# Side-chain swaps in an antibody Fv modeled against very short patch repair endonuclease

The target was very short patch repair endonuclease from Pseudomonadota.

Target sequence: MSQIKGRNTKPEVALRKSLWAMGFRHRIKNKLPGKPDFVYPSFKTVVFVDGCFWHRCPEHYQPPRTRAEFWENKISGNVNRDRKNDRLLKEQGWLVIRVWEHEIKESLADCAERLVAILSDRKAKYSPANGL

Starting Fv, with each chain numbered sequentially: VH: DVQLQESGPSLVKPSQTLSLTCSVTGDSIDDNVVSWIRKFPGNRLEYMGYVNKDGGTFYNPSLKSRISITRDTSKNQYYLDLNSVTTEDTATYYCANRKGRYWGQGTLVTVSA VL: DIVLTQSPATLSVTPGNSVSLSCRASQSAQAEFHWYQQKSHESPRLLIKYTRFKKSGIPSRFSGSGSGTDFTLSINSVETEDFGMYFCQQSLSYPKTFGGGTKLEIK

In silico complex, binder last:
């Protein structure tokens, strides 16, 4: 059950609520690099939901041949800033997950399955003493 | 109820261009992204690339200068062109949707003098 | 490229017994790991997505597990229809890559 408000319905909200129902309780407010859309502080994991217009998603942009080439390609400031923020977060011990908005719109269930797999693995293996 | 079917020549001479067509029927390719994958003798699979609904492409760097993937939205067809083939391009070629839920039956292409 | 190494290359089993197929990645795939079955003269068939989620219609005897660089496909009580090739595939990094395959054959 959800009350849909015409202007405040976002793929991000649908995703994080689906994950919450599966036992992954997020926080939204944070001061982390790039200001992730939601976070799981207890096992240092952040989630970005990237919009196609701002982040040059593969469906609406010609992607580079490899992921490394994708990050080095001079396509937009948003892509370069995402790469820098990802590095900063990883250096601080955070796992960074990125999900395209269109992927959520295509299949919320598939995105939820993907993220549950990643989050479950991270939560099971995370130890503050290891800095994972 | 999505069906993909590859078509094209089964024999191509070295240095020529291999050209294949993927015909898609049914209305349920959710993302309208078609990938090409090939399986070499000896069971090695190689992801070749894709084309999306807006004509955007990705090509495996191993094939970059030789590969072109295009589409015709009016015919719901997707095309693979591979230039300057050698015998090492002999393989079974598949088209599939991006998530790998639907695959064509595959077509064996032999590159031989 | 993320290199996937499958082992064993061939696995002989008597129907009714259980098996595990291994796939090791050259670097972490962050659960972005999938398993395909390919029987003789057929196209690849998606079995498991995101390490452990069975595709709709896949028999309950199939399951997936693993994390990081080590991933496993398990088949509990192998049936005669299960013989064929099995491929792992990662989707974290482009190009997507496949393992070299494990042939499951009757003992």
């Amino acid at each position: 059950m959800s009350q849909i408000k015409g202007r405040n319905t976002k793929p991000e909200v649908a995703l994080r609520k689906s994950l919450w129902a599966m036992g992954f309780r997020h926080r939204i407010k944070n001061k982390l690099p790039g200001k992730p859309d939601f976070v799981y502080p207890s096992f240092k994991t952040v989630v970005f939901v990237d919009g196609c217009f701002w982040h040059r998603c593969p469906e609406h942009y010609q992607p580079p041949r490899t992921r490394a080439e994708f990050w080095e390609n001079k396509i937009s400031g948003n892509v370069n800033r995402d790469r820098k923020n990802d590095r900063l977060l990883k250096e601080q011990g955070w796992l960074v997950i990125r999900v395209w908005e269109h992927e959520i719109k295509e299949s919320l269930a598939d995105c939820a399955e993907r993220l549950v797999a990643i989050l479950s693995d991270r939560k099971a293996k995370y130890s503050p003493a290891n800095g994972l | 109820d999505v069906q993909l079917q590859e078509s094209g020549p089964s024999l191509v001479k070295p240095s020529q261009t291999l050209s294949l067509t993927c015909s898609v029927t049914g209305d349920s390719i959710d993302d309208n992204v078609v990938s090409w994958i090939r399986k070499f003798p000896g069971n090695r699979l190689e992801y070749m690339g894709y084309v999306n609904k807006d004509g955007g492409t990705f090509y495996n760097p191993s094939l970059k200068s030789r590969i072109s993937i295009t589409r015709d939205t009016s015919k719901n067809q997707y095309y693979l062109d591979l230039n300057s083939v050698t015998t090492e391009d002999t393989a079974t070629y598949y088209c599939a949707n991006r998530k790998g839920r639907y695959w064509g039956q595959g077509t064996l292409v032999t590159v031989s003098a | 490229d993320i290199v996937l190494t499958q082992s064993p290359a061939t696995l002989s089993v008597t129907p009714g017994n259980s098996v595990s197929l291994s796939c090791r990645a050259s670097q972490s795939a962050q659960a972005e790991f999938h398993w395909y079955q390919q029987k003789s003269h057929e196209s690849p068939r998606l079995l498991i997505k995101y390490t452990r989620f069975k595709k709709s219609g896949i028999p309950s005897r199939f399951s997936g597990s693993g994390s990081g660089t080590d991933f496993t496909l398990s088949i509990n009580s192998v049936e005669t229809e299960d013989f064929g090739m099995y491929f792992c595939q990662q989707s974290l990094s482009y190009p997507k890559t496949f393992g070299g395959g494990t042939k499951l054959e009757i003992k």

All structures and effects on binding were computed, and none was tested experimentally.

## H: tyrosine 59 to lysine

H:Tyr59, in CDR-H2, made no lasting contact with the target. (H: and L: mark the antibody's heavy and light chains; unprefixed residues belong to the target.) All told, the lysine variant was predicted to bind about as well as the starting sequence, which remained the parent. The lysine also stayed clear of the target. H:Tyr50 gained backbone hydrogen bonds to Pro58 and Glu59, with no evident benefit.

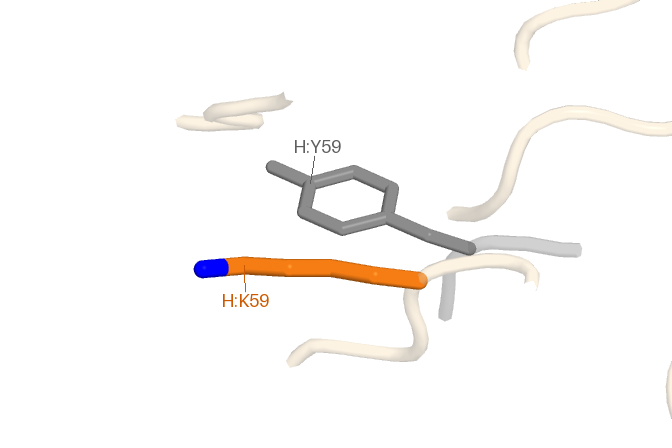
H: tyrosine 59 to lysine, with the old side chain in gray and the new in orange; target residues, blue in these close-ups, are too distant to appear. Here and below, any dashes link polar atoms that lie close in one sampled model; a bond that most other predictions lack is treated as absent in the text.

## L: glutamine 30 to leucine and alanine 31 to glycine

In CDR-L1, L:Gln30 grazed Leu95 and Ile118, while L:Ala31 rested against Ala117 and Ile118. Swapped into the parent sequence, the pair boosted predicted binding, and both were carried forward. L:Leu30 lightly touched Ala117, Ile118 and Asp121, and L:Gly31 only brushed Ala117. Leucine may have suited this partly nonpolar helix surface better than an amide did, but the sparse contacts explained little, and neither swap was tested alone.

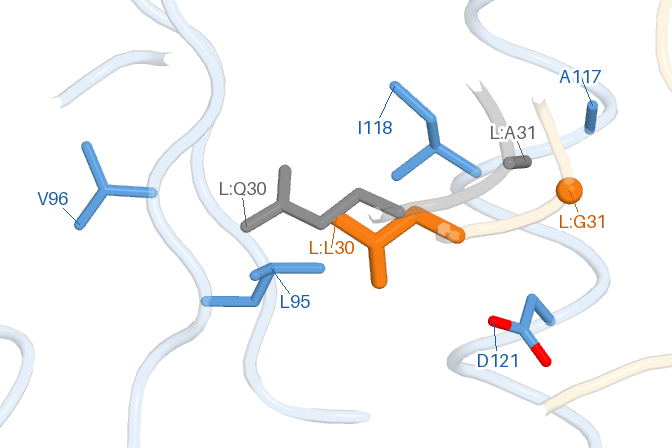
L: glutamine 30 to leucine and alanine 31 to glycine near target Leu95, Ala117, Ile118 and Asp121.

## H: arginine 98 to asparagine; L: tyrosine 50 to glutamate, phenylalanine 53 to leucine and serine 93 to threonine

H:Arg98, in CDR-H3, formed a salt bridge with Glu106. In CDR-L2, L:Tyr50 hydrogen-bonded to Asp110 and lay against it, Glu113 and Arg114, while L:Phe53 covered Glu113 and Val116. L:Ser93, in CDR-L3, had no stable partner. The predicted outcome for engagement of the target was a large loss, and the swaps were discarded. No reliable complex emerged. Losing a salt bridge and two aromatic rings, while placing a carboxylate near acidic Asp110 and Glu113, could each have contributed.

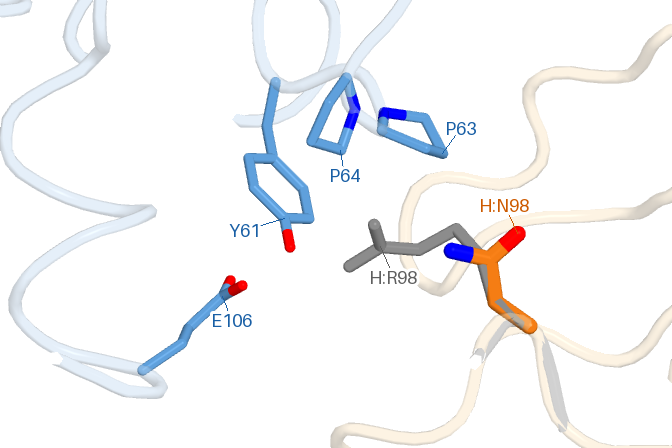
H: arginine 98 to asparagine, overlaid on the parent's pose beside target Tyr61, Pro63, Pro64 and Glu106.

## H: threonine 57 to serine; L: leucine 92 to glycine

Neither H:Thr57 in CDR-H2 nor L:Leu92 in CDR-L3 consistently reached the target. Against the target, this variant was predicted to perform on par with the parent sequence, which was retained. The smaller replacements made no contacts either, although H:Phe58 now leaned on Pro58. The original side chains probably contributed little.

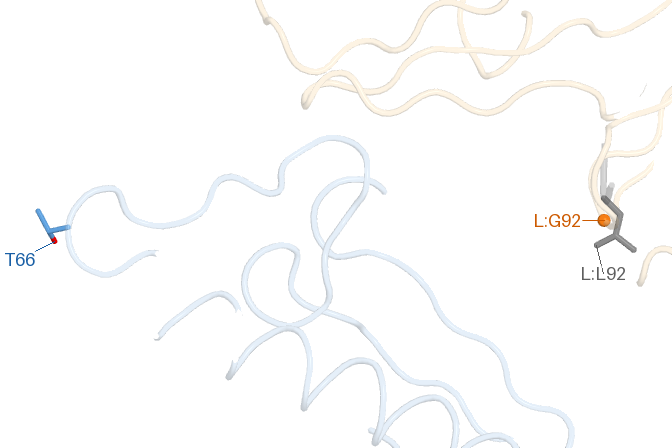
L: leucine 92 to glycine near target Thr66.

## H: valine 33 to tyrosine

H:Val33, in CDR-H1, lacked a persistent target contact. All told, the tyrosine variant was expected to bind much like the parent sequence and was not adopted. Despite its longer reach, the ring found no regular partner in this model.

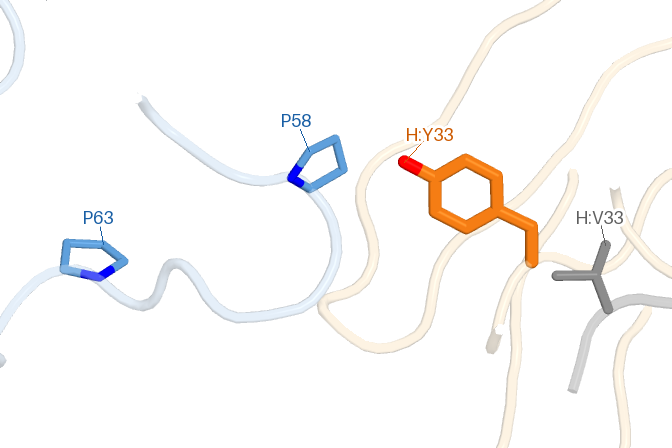
H: valine 33 to tyrosine near target Pro58 and Pro63.

## H: aspartate 31 to phenylalanine and asparagine 52 to glycine; L: tyrosine 50 to tryptophan and phenylalanine 53 to valine

H:Asp31, in CDR-H1, had no firm contact, and H:Asn52, in CDR-H2, skimmed Tyr61. L:Tyr50 and L:Phe53 lay along the helix from Asp110 to Val116, with the tyrosine hydrogen-bonded to Asp110. Introduced into the parent sequence, these swaps severely impaired predicted binding and were dropped. The variant could not be placed on the target with confidence. Tryptophan is bulkier than tyrosine and lacks its hydroxyl, and valine covers less surface than phenylalanine. Disruption of this aromatic pair was therefore a plausible cause, though the heavy-chain swaps could not be excluded.

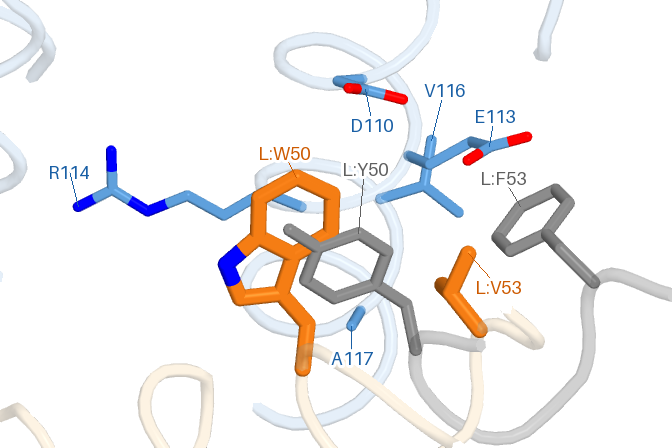
L: tyrosine 50 to tryptophan and phenylalanine 53 to valine beside target Asp110, Glu113, Arg114 and Val116.

## H: valine 33 to leucine and threonine 57 to glutamate

Neither original residue was regularly in touch with the target. The computed outcome for target engagement was essentially no change, so the parent sequence stood. The pose shifted and H:Leu33 settled against Glu59, while H:Glu57 remained unengaged. A nonpolar contact with this charged loop residue apparently offered little net gain.

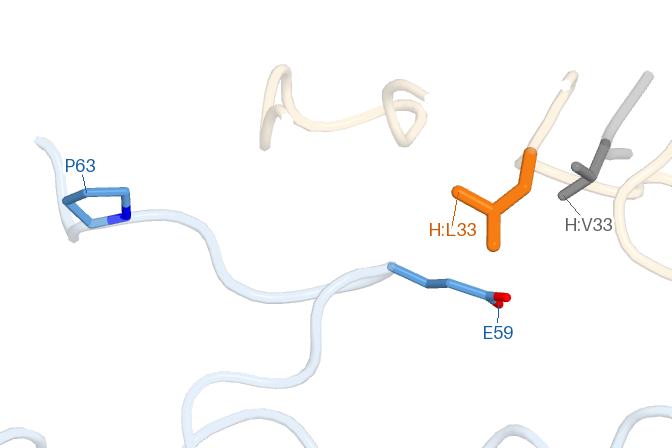
H: valine 33 to leucine near target Glu59 and Pro63.

## L: arginine 52 to glutamine

L:Arg52, in CDR-L2, made glancing contacts with Val116, Ala117 and Ser120. Against the target, the glutamine variant was predicted to roughly match the parent sequence and was set aside. Glutamine kept only a faint contact with Val116. With no acidic partner, the arginine's charge was probably dispensable.

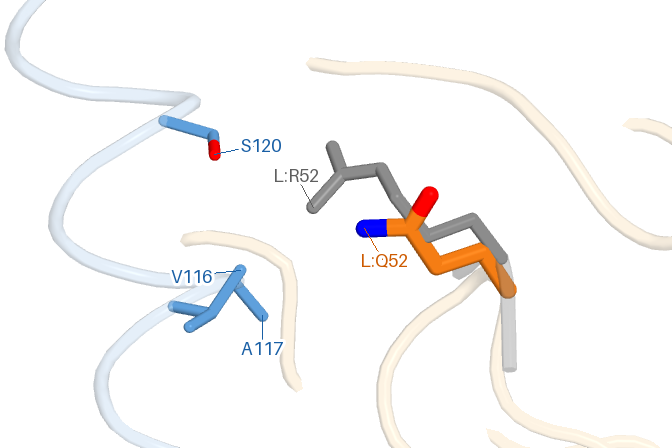
L: arginine 52 to glutamine beside target Val116, Ala117 and Ser120.

## L: serine 91 to valine

L:Ser91, in CDR-L3, had no sustained contact with the target. All told, the valine variant was predicted to bind more strongly, and it became the parent sequence. Valine did not engage the target either. Elsewhere, L:Glu32 gained packing against Ile118, and H:Lys99 lost its packing against Asp110. The benefit was presumably indirect, perhaps because the branched, nonpolar side chain adjusted neighboring loops.

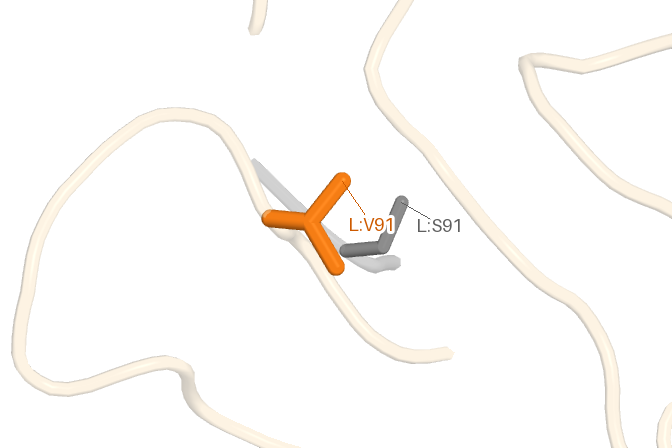
L: serine 91 to valine, with no target residue near enough to draw.

## H: aspartate 30 to histidine

H:Asp30, in CDR-H1, only just reached Glu106. Placed in the parent sequence, histidine did not appreciably alter predicted binding and was not kept. It had no stable target contact. Removing an acid near Glu106 might have relieved repulsion, but the encounter was probably too marginal to matter.

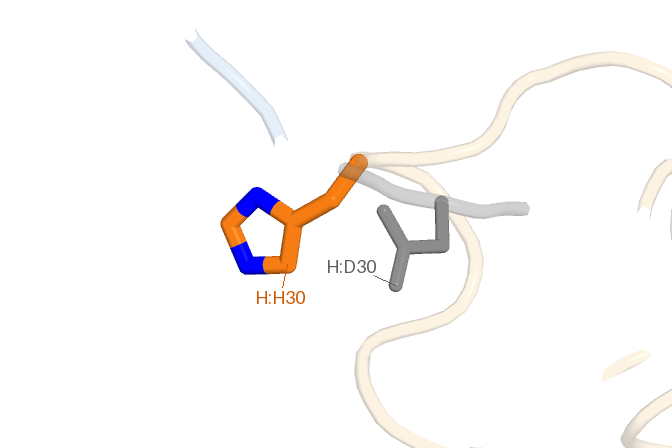
H: aspartate 30 to histidine, with the parent overlaid on the new pose and no target residue within drawing range.

## H: asparagine 32 to tyrosine and aspartate 54 to histidine; L: serine 28 to asparagine and tyrosine 50 to lysine

H:Asn32, in CDR-H1, had no consistent partner, whereas H:Asp54, in CDR-H2, rested on Gln62. L:Ser28, in CDR-L1, grazed Asp121, and L:Tyr50 lay against Glu113 and Arg114. The modeled outcome for target engagement was a steep loss, leaving the parent sequence in place. No dependable binding arrangement was found. Lysine might have complemented the nearby acids, but it lacked the flat ring and could have been repelled by Arg114. Every variant replacing L:Tyr50 had fared poorly, which implicated that residue, although each carried other swaps too.

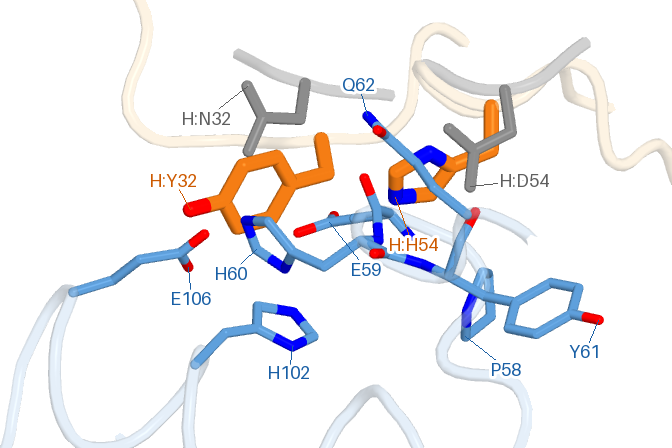
H: aspartate 54 to histidine and asparagine 32 to tyrosine, overlaid on the parent's pose near target Pro58 through Gln62, His102 and Glu106.

## H: aspartate 30 to threonine and valine 33 to tyrosine

H:Asp30 brushed Glu106, and in the current parent H:Val33 sat against Glu59. Against the target, the variant was computed to perform about as well as the parent sequence, and neither swap was retained. Threonine and tyrosine reproduced those same contacts, which likely explained the similar result.

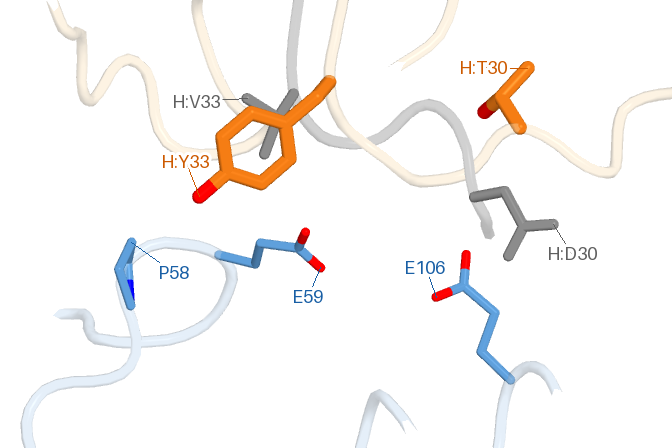
H: valine 33 to tyrosine and aspartate 30 to threonine near target Pro58, Glu59 and Glu106.

## L: serine 28 to aspartate

L:Ser28 made light contact with Asp121. All told, the aspartate variant was predicted to bind far more weakly and was rejected. The new carboxylate formed a salt bridge with Lys125 but also lay close to Asp121. Repulsion between the two acids probably outweighed the new ion pair.

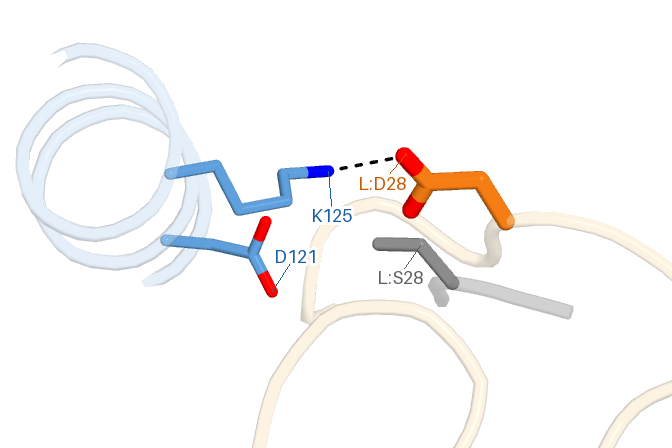
L: serine 28 to aspartate beside target Asp121 and Lys125.

## L: serine 28 to valine

This swap replaced the same serine at the edge of Asp121. Substituted into the parent sequence, valine left predicted binding about the same and was not carried forward. It too grazed Asp121, while L:Leu30 picked up a contact with Leu95. Tolerance of valine suggested that aspartate's penalty arose from its charge rather than from loss of the serine hydroxyl.

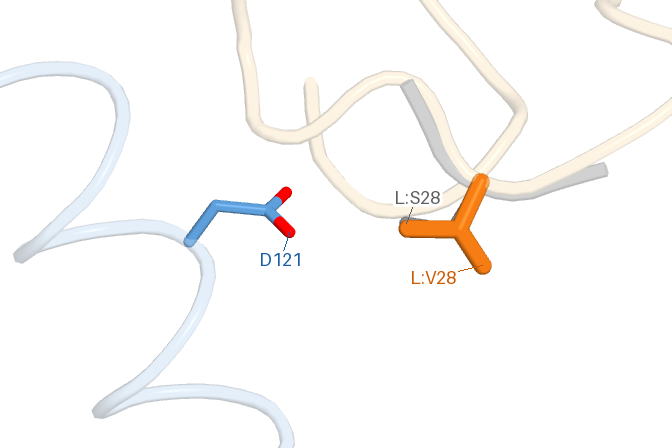
L: serine 28 to valine beside target Asp121.

## H: valine 33 to tyrosine and aspartate 54 to glycine; L: glutamate 32 to leucine and lysine 96 to arginine

H:Val33 contacted Glu59, and H:Asp54 contacted Gln62. L:Glu32, in CDR-L1, lay against Arg114 and Ile118 and formed a salt bridge with the arginine. L:Lys96, in CDR-L3, had no lasting partner. The predicted outcome for target engagement was an improvement, and all four swaps were kept.

H:Tyr33 now hydrogen-bonded to Glu59 as well as resting on it, and H:Gly54 brushed the same residue. L:Leu32 gave up the salt bridge but preserved both packing contacts, while L:Arg96 stayed unengaged. H:Lys99 regained its packing against Asp110, and H:Asn52 lost a hydrogen bond to the Pro58 backbone.

Leucine may have suited Ile118 and the aliphatic stem of Arg114, and removing two acids may have helped on a surface rich in carboxylates. No single swap could be credited, and H:Tyr33 had brought no gain in earlier variants.

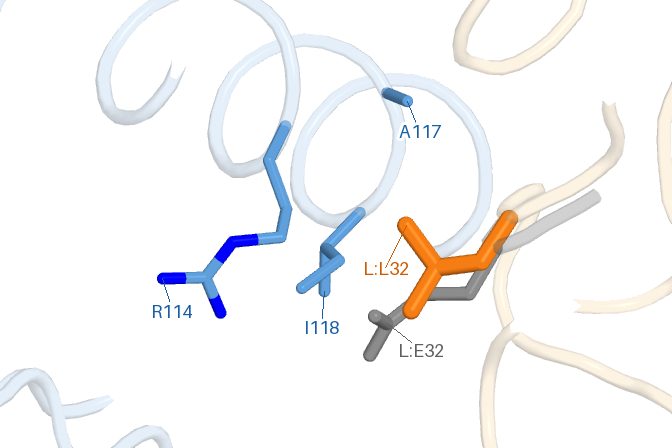
L: glutamate 32 to leucine beside target Arg114, Ala117 and Ile118.

## Final design

The last variant was the best overall, with a confidently modeled interface and far better predicted binding than the starting Fv. It carried H:Tyr33, H:Gly54, L:Leu30, L:Gly31, L:Leu32, L:Val91 and L:Arg96.

Final sequence: VH: DVQLQESGPSLVKPSQTLSLTCSVTGDSIDDNYVSWIRKFPGNRLEYMGYVNKGGGTFYNPSLKSRISITRDTSKNQYYLDLNSVTTEDTATYYCANRKGRYWGQGTLVTVSA VL: DIVLTQSPATLSVTPGNSVSLSCRASQSALGLFHWYQQKSHESPRLLIKYTRFKKSGIPSRFSGSGSGTDFTLSINSVETEDFGMYFCQQVLSYPRTFGGGTKLEIK

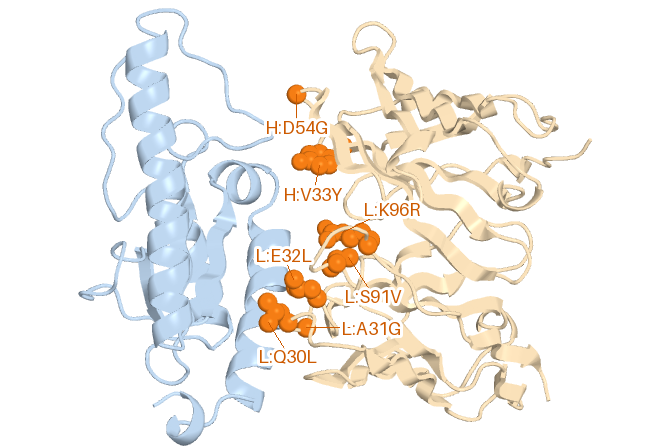
The final complex, with the target in pale blue, the Fv in pale orange and side chains that differ from the start as orange spheres.

## What the predictions favored

The modeled interface centered on the target helix from Asp110 to Asp121. At its acidic end, the predictions favored positive side chains: H:Lys99 paired with Asp110, and framework L:Lys49 with Asp110 and Glu113, although neither lysine was varied. Aromatic rings covered the middle, with L:Tyr50 donating a hydrogen bond to Asp110 and spanning Glu113 and Arg114, and L:Phe53 lying over Glu113 and Val116.

Farther along, the preferred designs placed nonpolar L:Leu30 and L:Leu32 against Ile118, and the L:Gly68 backbone hydrogen-bonded to Asp121. Away from the helix, H:Tyr33 offered a ring and a hydroxyl to loop residue Glu59. L:Val91 was favored despite making no direct contact.

The predictions argued most directly against an acid at L:28 beside Asp121, even one able to reach Lys125. They also discouraged replacing L:Tyr50 or L:Phe53, though that evidence came only from combined swaps.